Reshaping a minibinder against an acylphosphatase

The target is an acylphosphatase from Actinomycetota: MLALHLTVSGRVQGVGFRWWAQNTARALGLAGRVRNLPDGRVEIIAQGEPDAVRRLLRFAIEAPTTTSRPGWVDDYDLSWPEPEPGKIGFYAG

The starting design is an 83-residue minibinder: EIETAVVSASIDGSKSLEAQFPRLLSLVSAALRRKPRRIQIHVSFRPSKGKRDPIYHYYILRFLDSVQDLMAELRRRRRRRRR

The predicted pose of the binder on its target:
């Protein structure tokens, strides 16, 4: 199991980005959440199978998008925290 | 009581990737040679300062794949050692 903490900046709020992230993470079987930050960035916390985490990260930062990701990502911060056992589901909030 | 190695770096898209990534990989390698119980890796990427060249994103994705493979392997090894 691998965990990812990704924070993205760009045109990411008010464009459907959280909806895209939730749908994409659920399709990959990942647990976690996505939320808008007060400073205009979007925070993604995801965990699950390493290959699924890798794919979510690629989809979130690739340019151009292959997944019809709305808006665009300019810059991003990454870390790989400890996974939290027993987390299920992926939610916007 | 728990030894944690921390690696923090910023990768600027306006500067040479050929210079920035080897330095970051060296920092990660040095941290791992200490055999820490935990490693924390935090990287800030500023590709907006670059020209969004597809080759730039290729190098970023290759680097991130390597880090994620490493983190997954470290998690797997720690799980095997626990009761």
């Amino acid at each position: 199991m691998l965990a990812l903490h990704l924070t993205v900046s760009g045109r990411v709020q008010g464009v459907g980005f959280r909806w895209w992230a939730q749908n994409t993470a659920r399709a990959l079987g990942l647990a976690g959440r996505v939320r808008n930050l007060p400073d205009g960035r979007v925070e993604i916390i995801a965990q699950g199978e390493p290959d699924a985490v890798r794919r979510l990260l690629r989809f979130a930062i690739e340019a151009p998008t292959t997944t019809s990701r709305p808006g665009w990502v300019d810059d991003y911060d990454l870390s790989w925290p400890e996974p939290e056992p027993g987390k299920i589901g992926f939610y916007a909030g | 009581e728990i030894e944690t190695a921390v690696v923090s770096a910023s990768i600027d898209g306006s500067k040479s990737l050929e210079a920035q990534f080897p330095r970051l990989l060296s920092l990660v390698s040095a941290a791992l040679r200490r055999k820490p119980r935990r490693i924390q890796i935090h990287v800030s990427f500023r590709p907006s300062k670059g020209k969004r060249d597809p080759i730039y994103h290729y190098y970023i994705l290759r680097f991130l794949d390597s880090v994620q493979d490493l983190m997954a392997e470290l998690r797997r090894r720690r799980r095997r050692r626990r009761r």

The site combines a target strand, running from Trp72 to Trp80, with a helix carrying Arg54, Leu57, Arg58 and Ile61. The binder's second strand pairs with that strand, passing the target's Asp75 and Asp77, while its second helix covers the target's Leu57, Leu78 and Trp80. All the structures and changes in binding that follow are predictions, and none comes from a measurement.

Trial 1 puts tyrosine in place of the binder's Val43, and the modelled interface deteriorates sharply. The valine's backbone hydrogen-bonds to the target's Leu78, whereas the variant has no reliable pose. Perhaps the large ring cannot fit where the strands meet.

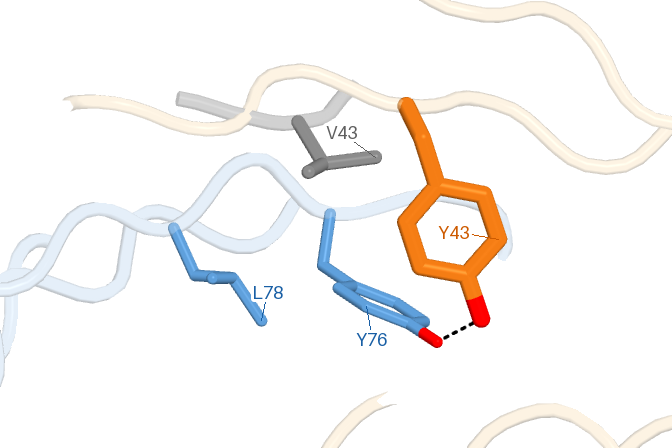
Tyrosine in place of Val43 near the target's Tyr76 and Leu78, with the old side chain gray, the new one orange and target residues blue. Here and below, any dashes link polar atoms that lie close in one sampled model; some don't hold up in repeat predictions, and the text doesn't count them.

Trial 2, glycine in place of Arg46, is predicted to bind far more weakly. The arginine rests against the target's Asp75, while glycine makes no lasting contact, and backbone bonds to the target's Tyr76 and Leu78 disappear too. Removing the side chain may loosen the whole strand.

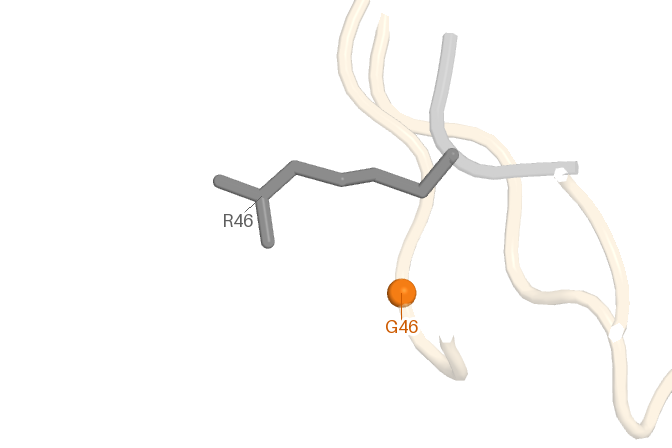
Glycine in place of Arg46, with the old binder laid onto the new pose and no target residue close enough to draw.

With proline in place of Glu18 in trial 3, predicted affinity decreases steeply. Neither residue holds a contact with the target, yet the binder's Arg46 and Ser48 let go of the target's Asp75. Position 18 lies in the first helix, so proline may act indirectly by distorting the fold.

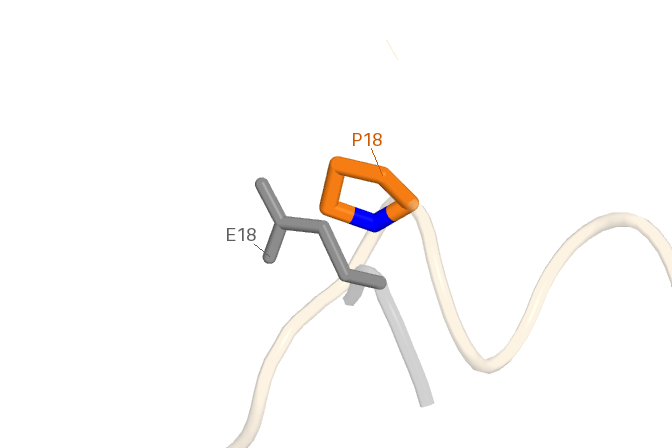
Proline in place of Glu18, with no target residue close enough to draw.

Trial 4 tries threonine in place of Ile41, which is computed to be highly unfavorable. This strand isoleucine lies against the target's Trp80, and with threonine no trustworthy pose emerges. A smaller, polar side chain is probably a poor partner for the indole ring.

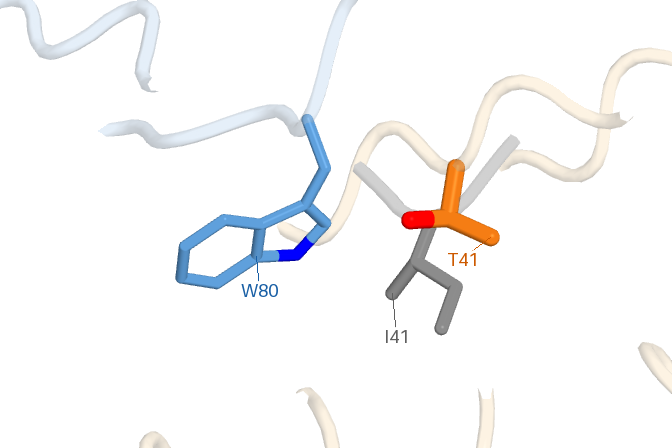
Threonine in place of Ile41, beside the target's Trp80.

In trial 5, glutamate in place of Gln68 is predicted to be strongly deleterious. From the second helix, glutamine touches the target's Leu2, Arg54 and Trp80; the variant's placement is uncertain. Despite the nearby arginine, a charge may be costly in such oily surroundings.

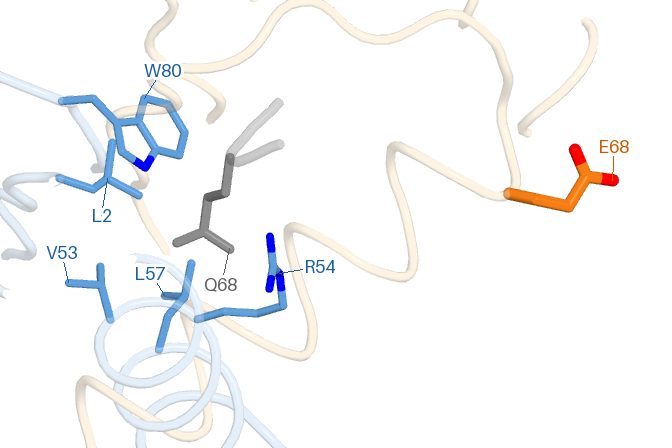
Glutamate in place of Gln68, laid onto the earlier pose near the target's Leu2, Arg54, Leu57 and Trp80.

Trial 6 puts glycine in place of Pro47, and the modelled interface improves. Proline, in the loop after the second strand, leans on the target's Asp75 and Tyr76. Glycine instead makes a backbone hydrogen bond to Asp75, which its flexibility may allow. Although the binder's Ser48 loses a hydrogen bond to that aspartate and Arg52 loses its salt bridge to the target's Asp74, this design becomes the current lead.

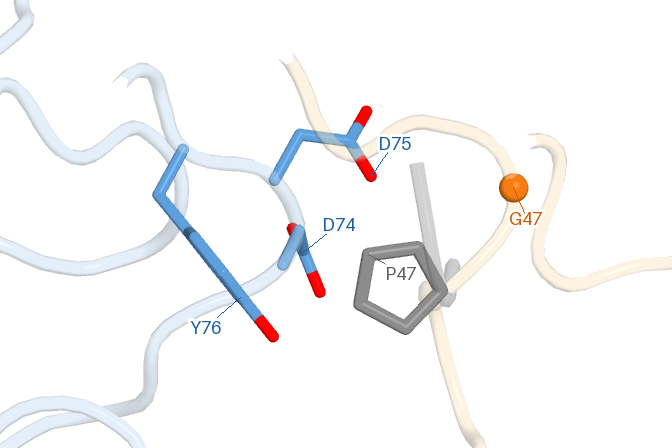
Glycine in place of Pro47, beside the target's Asp74, Asp75 and Tyr76.

Trial 7 combines aspartate in place of Ser48 with asparagine in place of Leu64, and predicted affinity falls far below the current lead's. No dependable pose remains. The serine's backbone bonds to the target's Asp75, and the leucine sits among its Leu57, Leu78 and Trp80. Charge repulsion in the loop or lost hydrophobic packing under the helix could each be responsible.

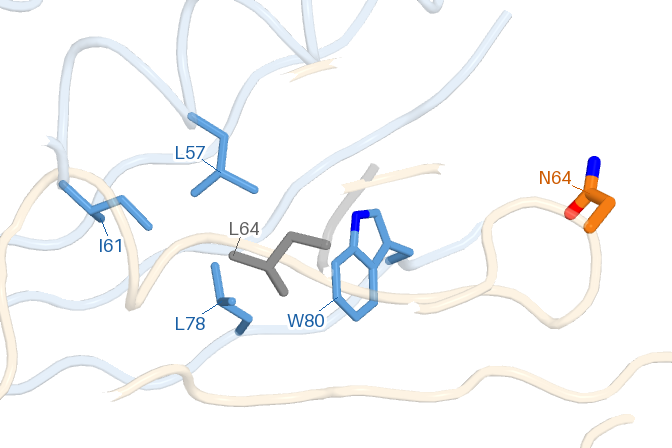
Asparagine in place of Leu64, laid onto the earlier pose near the target's Leu57, Ile61, Leu78 and Trp80.

Trial 8, glutamate in place of Lys51 and arginine in place of Ile60, is predicted to bind much more weakly. The loop lysine only grazes the target's Ala63, and glutamate makes no lasting contact. Arginine presses on the target's Ile61 and Tyr76, which isoleucine merely brushes, and bonds to the Ile61 backbone. Meanwhile, the binder's His57 leaves the target's Ala63. These contacts do not settle which swap does the harm.

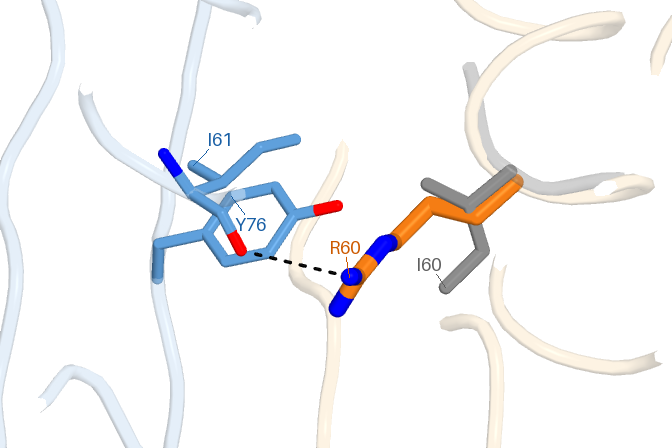
Arginine in place of Ile60, beside the target's Ile61 and Tyr76.

Glutamate in place of Arg46, in trial 9, is computed to be very unfavorable. In the current lead, the arginine touches the target's Asp75, bonds to its Tyr76 backbone and forms a salt bridge with its Asp77. The variant cannot be placed reliably. Taken with the glycine result, this suggests that these aspartates favor a long, positive partner in this pose.

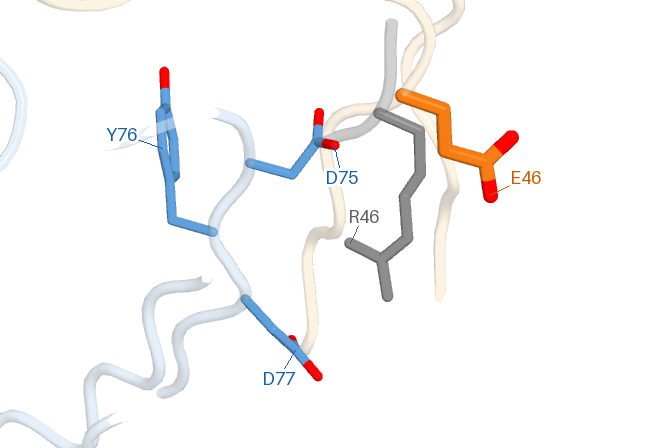
Glutamate in place of Arg46, near the target's Asp75, Tyr76 and Asp77.

Trial 10 puts lysine in place of Met71, and the modelled interface deteriorates greatly. Methionine lies on the target's Trp80; lysine instead bonds to that residue's backbone and pairs with the target's Glu82. Along the same helix, the binder's Leu61 and Leu64 lose the target's Ile61 and Leu57, respectively. The new contacts apparently cannot repay the lost packing.

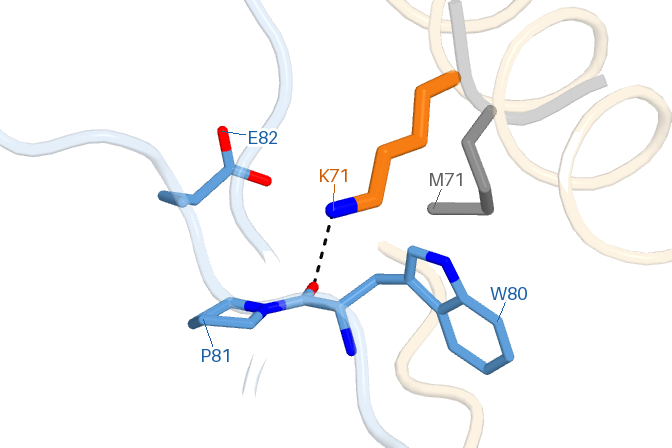
Lysine in place of Met71 near the target's Trp80, Pro81 and Glu82, with the old binder laid onto the new pose.

In trial 11, tryptophan in place of Gly47 is predicted to be deleterious. It keeps the backbone bond to the target's Asp75, adds packing on Asp74 and Tyr76, and hydrogen-bonds to the latter, but the binder's Arg46 loses its bond to the Tyr76 backbone. Since glycine fares better than both proline and tryptophan, this loop may value freedom over contact area.

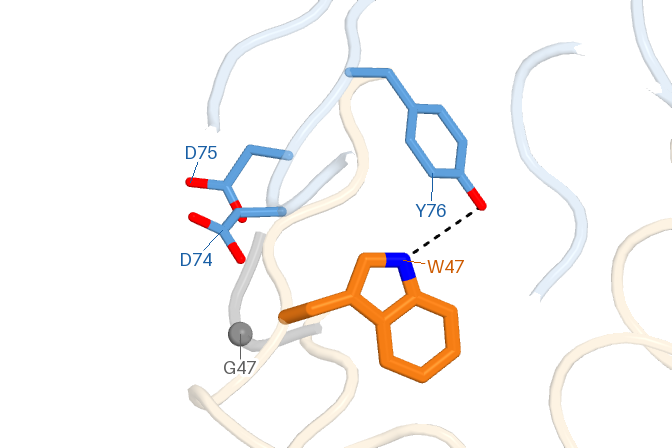
Tryptophan in place of Gly47, beside the target's Asp74, Asp75 and Tyr76.

Trial 12, tyrosine in place of Arg75, is predicted to be neutral and is not kept. Both of these helix residues bond to the backbone of the target's Trp80 and Pro81. Tyrosine gives up the salt bridge with the target's Glu82, but bonds to its backbone and adds packing on the flanking prolines, apparently an even trade.

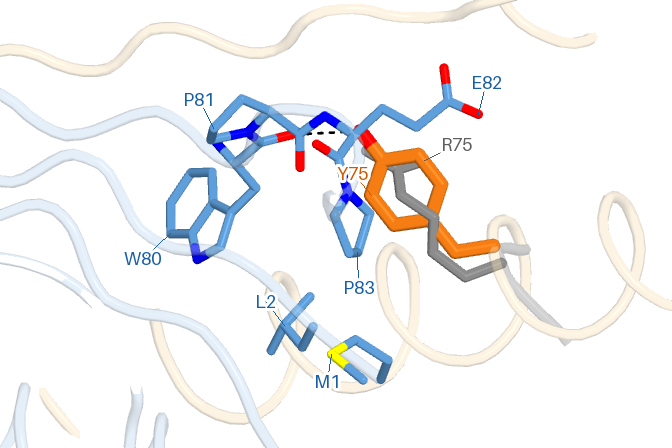
Tyrosine in place of Arg75, near the target's Trp80, Pro81, Glu82 and Pro83.

Trial 13 brings glutamine in place of His57 and methionine in place of Gln68, and predicted affinity increases. Where histidine simply touches the target's Ala63, glutamine also reaches Glu62 and bonds to the backbone of Ile61 and Ala63. Methionine keeps the target's Leu2 and Trp80 and adds Arg54 and Leu57, plausibly suiting this oily patch.

The pose also shifts. The binder's Ile41 takes over from Val43 in pairing with the target's Leu78, and its Arg37 and Arg38 reach the target's Glu82 and Ser79, respectively. Neither swap can be credited alone, and both join Gly47 in the current lead.

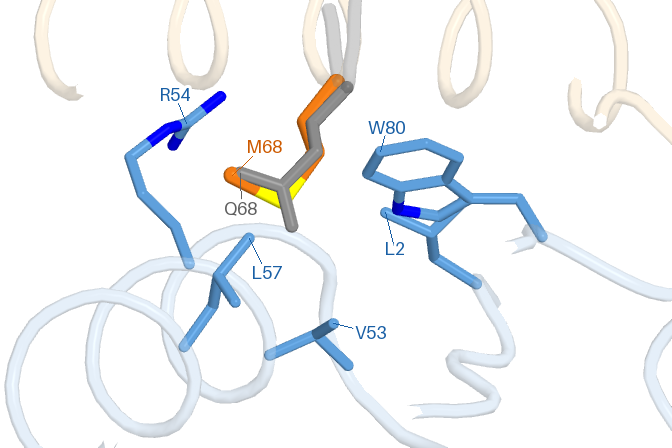
Methionine in place of Gln68, among the target's Leu2, Val53, Arg54, Leu57 and Trp80.

Trial 14, arginine in place of Ile41 and alanine in place of Arg52, is predicted to bind far more weakly, with no credible pose. Besides pairing with the target's Leu78, the isoleucine covers its Trp80. Arg52 now lies against the target's Ala63 and Trp72 and forms a salt bridge with Asp74. Either loss could matter.

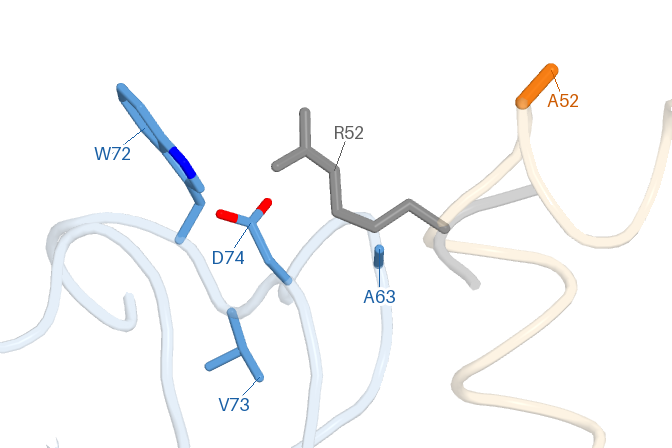
Alanine in place of Arg52, laid onto the earlier pose near the target's Ala63, Trp72 and Asp74.

With glutamine in place of Arg83 in trial 15, the modelled interface deteriorates. Neither residue at the binder's tip engages the target steadily, yet the binder's Lys51 loses the target's Asp75 and its Gln57 loses the bond to Ile61. The contacts do not explain this distant effect.

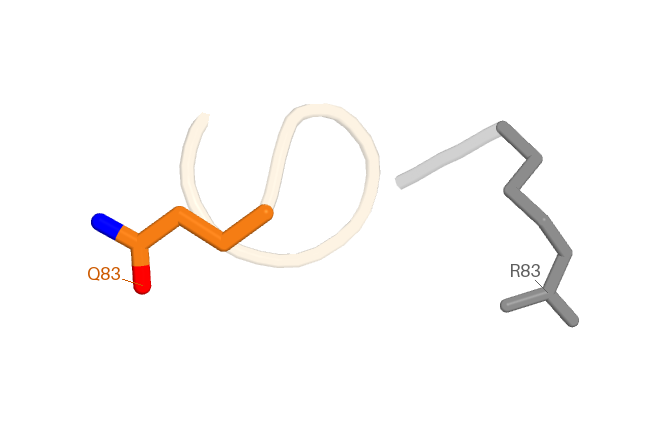
Glutamine in place of Arg83, with the old binder laid onto the new pose and no target residue close enough to draw.

Trial 16 pairs tyrosine in place of Leu61 with glutamate in place of Arg79, and is computed to be unfavorable. Tyrosine meets the target's Arg58 and Ile61 just as leucine does, and either residue at 79 only skims the target's Met1. However, the earlier strand pairing returns, and the binder's Arg37 and Arg38 lose the target's Glu82 and Ser79, which may explain the decline.

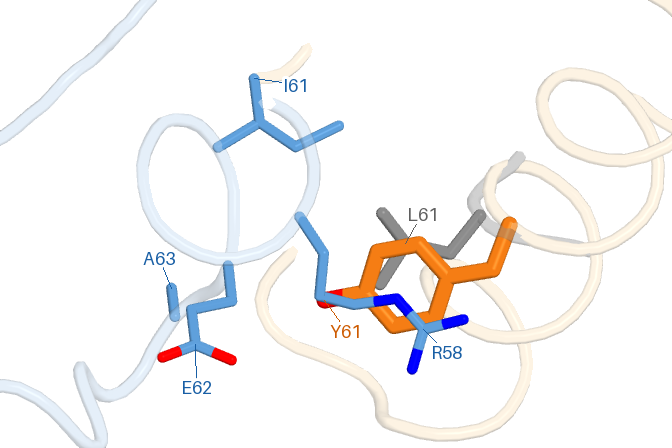
Tyrosine in place of Leu61, near the target's Arg58, Ile61, Glu62 and Ala63.

In trial 17, lysine in place of Arg37 and serine in place of Asp69 leave predicted affinity about level, and the current lead stands. At 37, a backbone bond replaces the salt bridge to the target's Glu82. Serine drops the bridge to the target's Arg54, and the binder's Arg52 loses its bridge to Asp74. These ion pairs seem dispensable, at least in this combination.

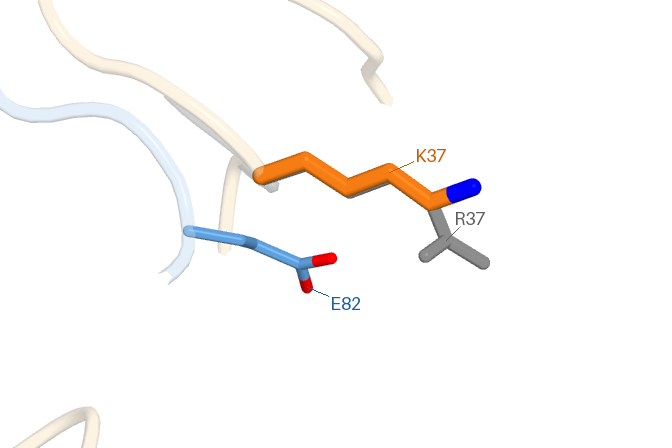
Lysine in place of Arg37, beside the target's Glu82.

Trial 18, histidine in place of Arg38, is predicted to be severely deleterious. Arginine lies along the target's Ser79 and Pro81, whereas histidine hydrogen-bonds to Glu82. The binder slides back to the earlier strand pairing, and its Ile39 loses a backbone bond to the target's Trp80. The long arginine may help hold the newer alignment.

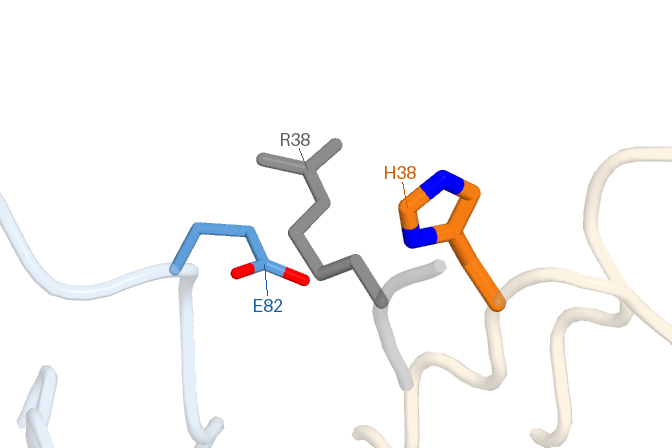
Histidine in place of Arg38 near the target's Glu82, with the old binder laid onto the new pose.

Trial 19 uses threonine in place of Ile41 and proline in place of Lys51, and predicted affinity decreases sharply. Threonine still touches the target's Trp80 but loses the pairing with Leu78. Proline rests on the target's Asp74 and Tyr76, without lysine's salt bridge to Asp75, and the binder's Arg37 and Arg38 lose contacts too. Threonine's poor showing in trial 4 makes it a suspect, though proline may contribute.

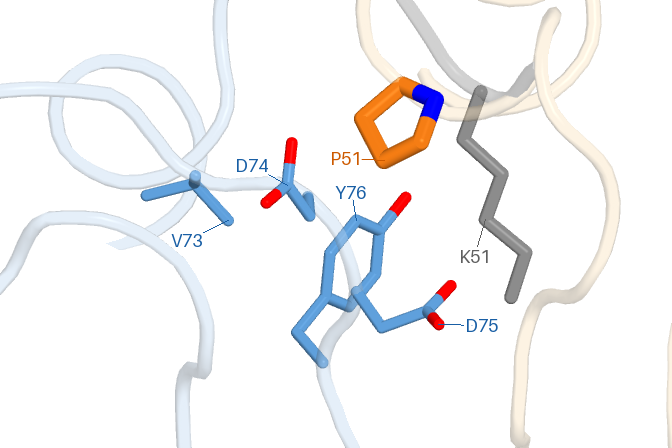
Proline in place of Lys51, near the target's Asp74, Asp75 and Tyr76.

The best design overall is the one from trial 13, carrying Gly47, Gln57 and Met68: EIETAVVSASIDGSKSLEAQFPRLLSLVSAALRRKPRRIQIHVSFRGSKGKRDPIYQYYILRFLDSVMDLMAELRRRRRRRRR

It is predicted to bind far more tightly than the starting design, and its interface is modelled with confidence.

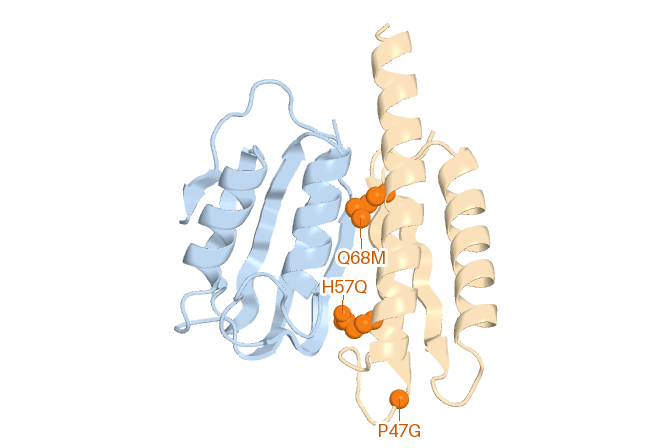
The final complex, with the target pale blue, the binder pale orange and side chains that differ from the start as orange spheres.

So what does this target want? The predictions favor hydrophobic cover for its Trp80 and the neighboring leucines, supplied by the binder's Ile41, Leu64, Val67, Met68 and Met71. They favor backbone pairing of the binder's Ile39 and Ile41 with the target's Trp80 and Leu78, with arginine at binder position 38 and a flexible glycine at 47. Gln57, adopted together with Met68, offers hydrogen bonds to the target's backbone at Ile61 and Ala63.

Around that core, the favored design sets the binder's Lys51 and Arg52 against the target's Asp75 and Asp74, and its Asp65 against the target's Arg54 and Arg58, though some salt bridges appear expendable. The predictions argue against charged or small polar replacements around the target's Trp80, glycine or glutamate at binder position 46, bulky rings at 43 and 47, and proline at 18 in the first helix. Extra contacts at one position can still accompany weaker predicted binding when the strand pairing or hydrophobic packing suffers elsewhere.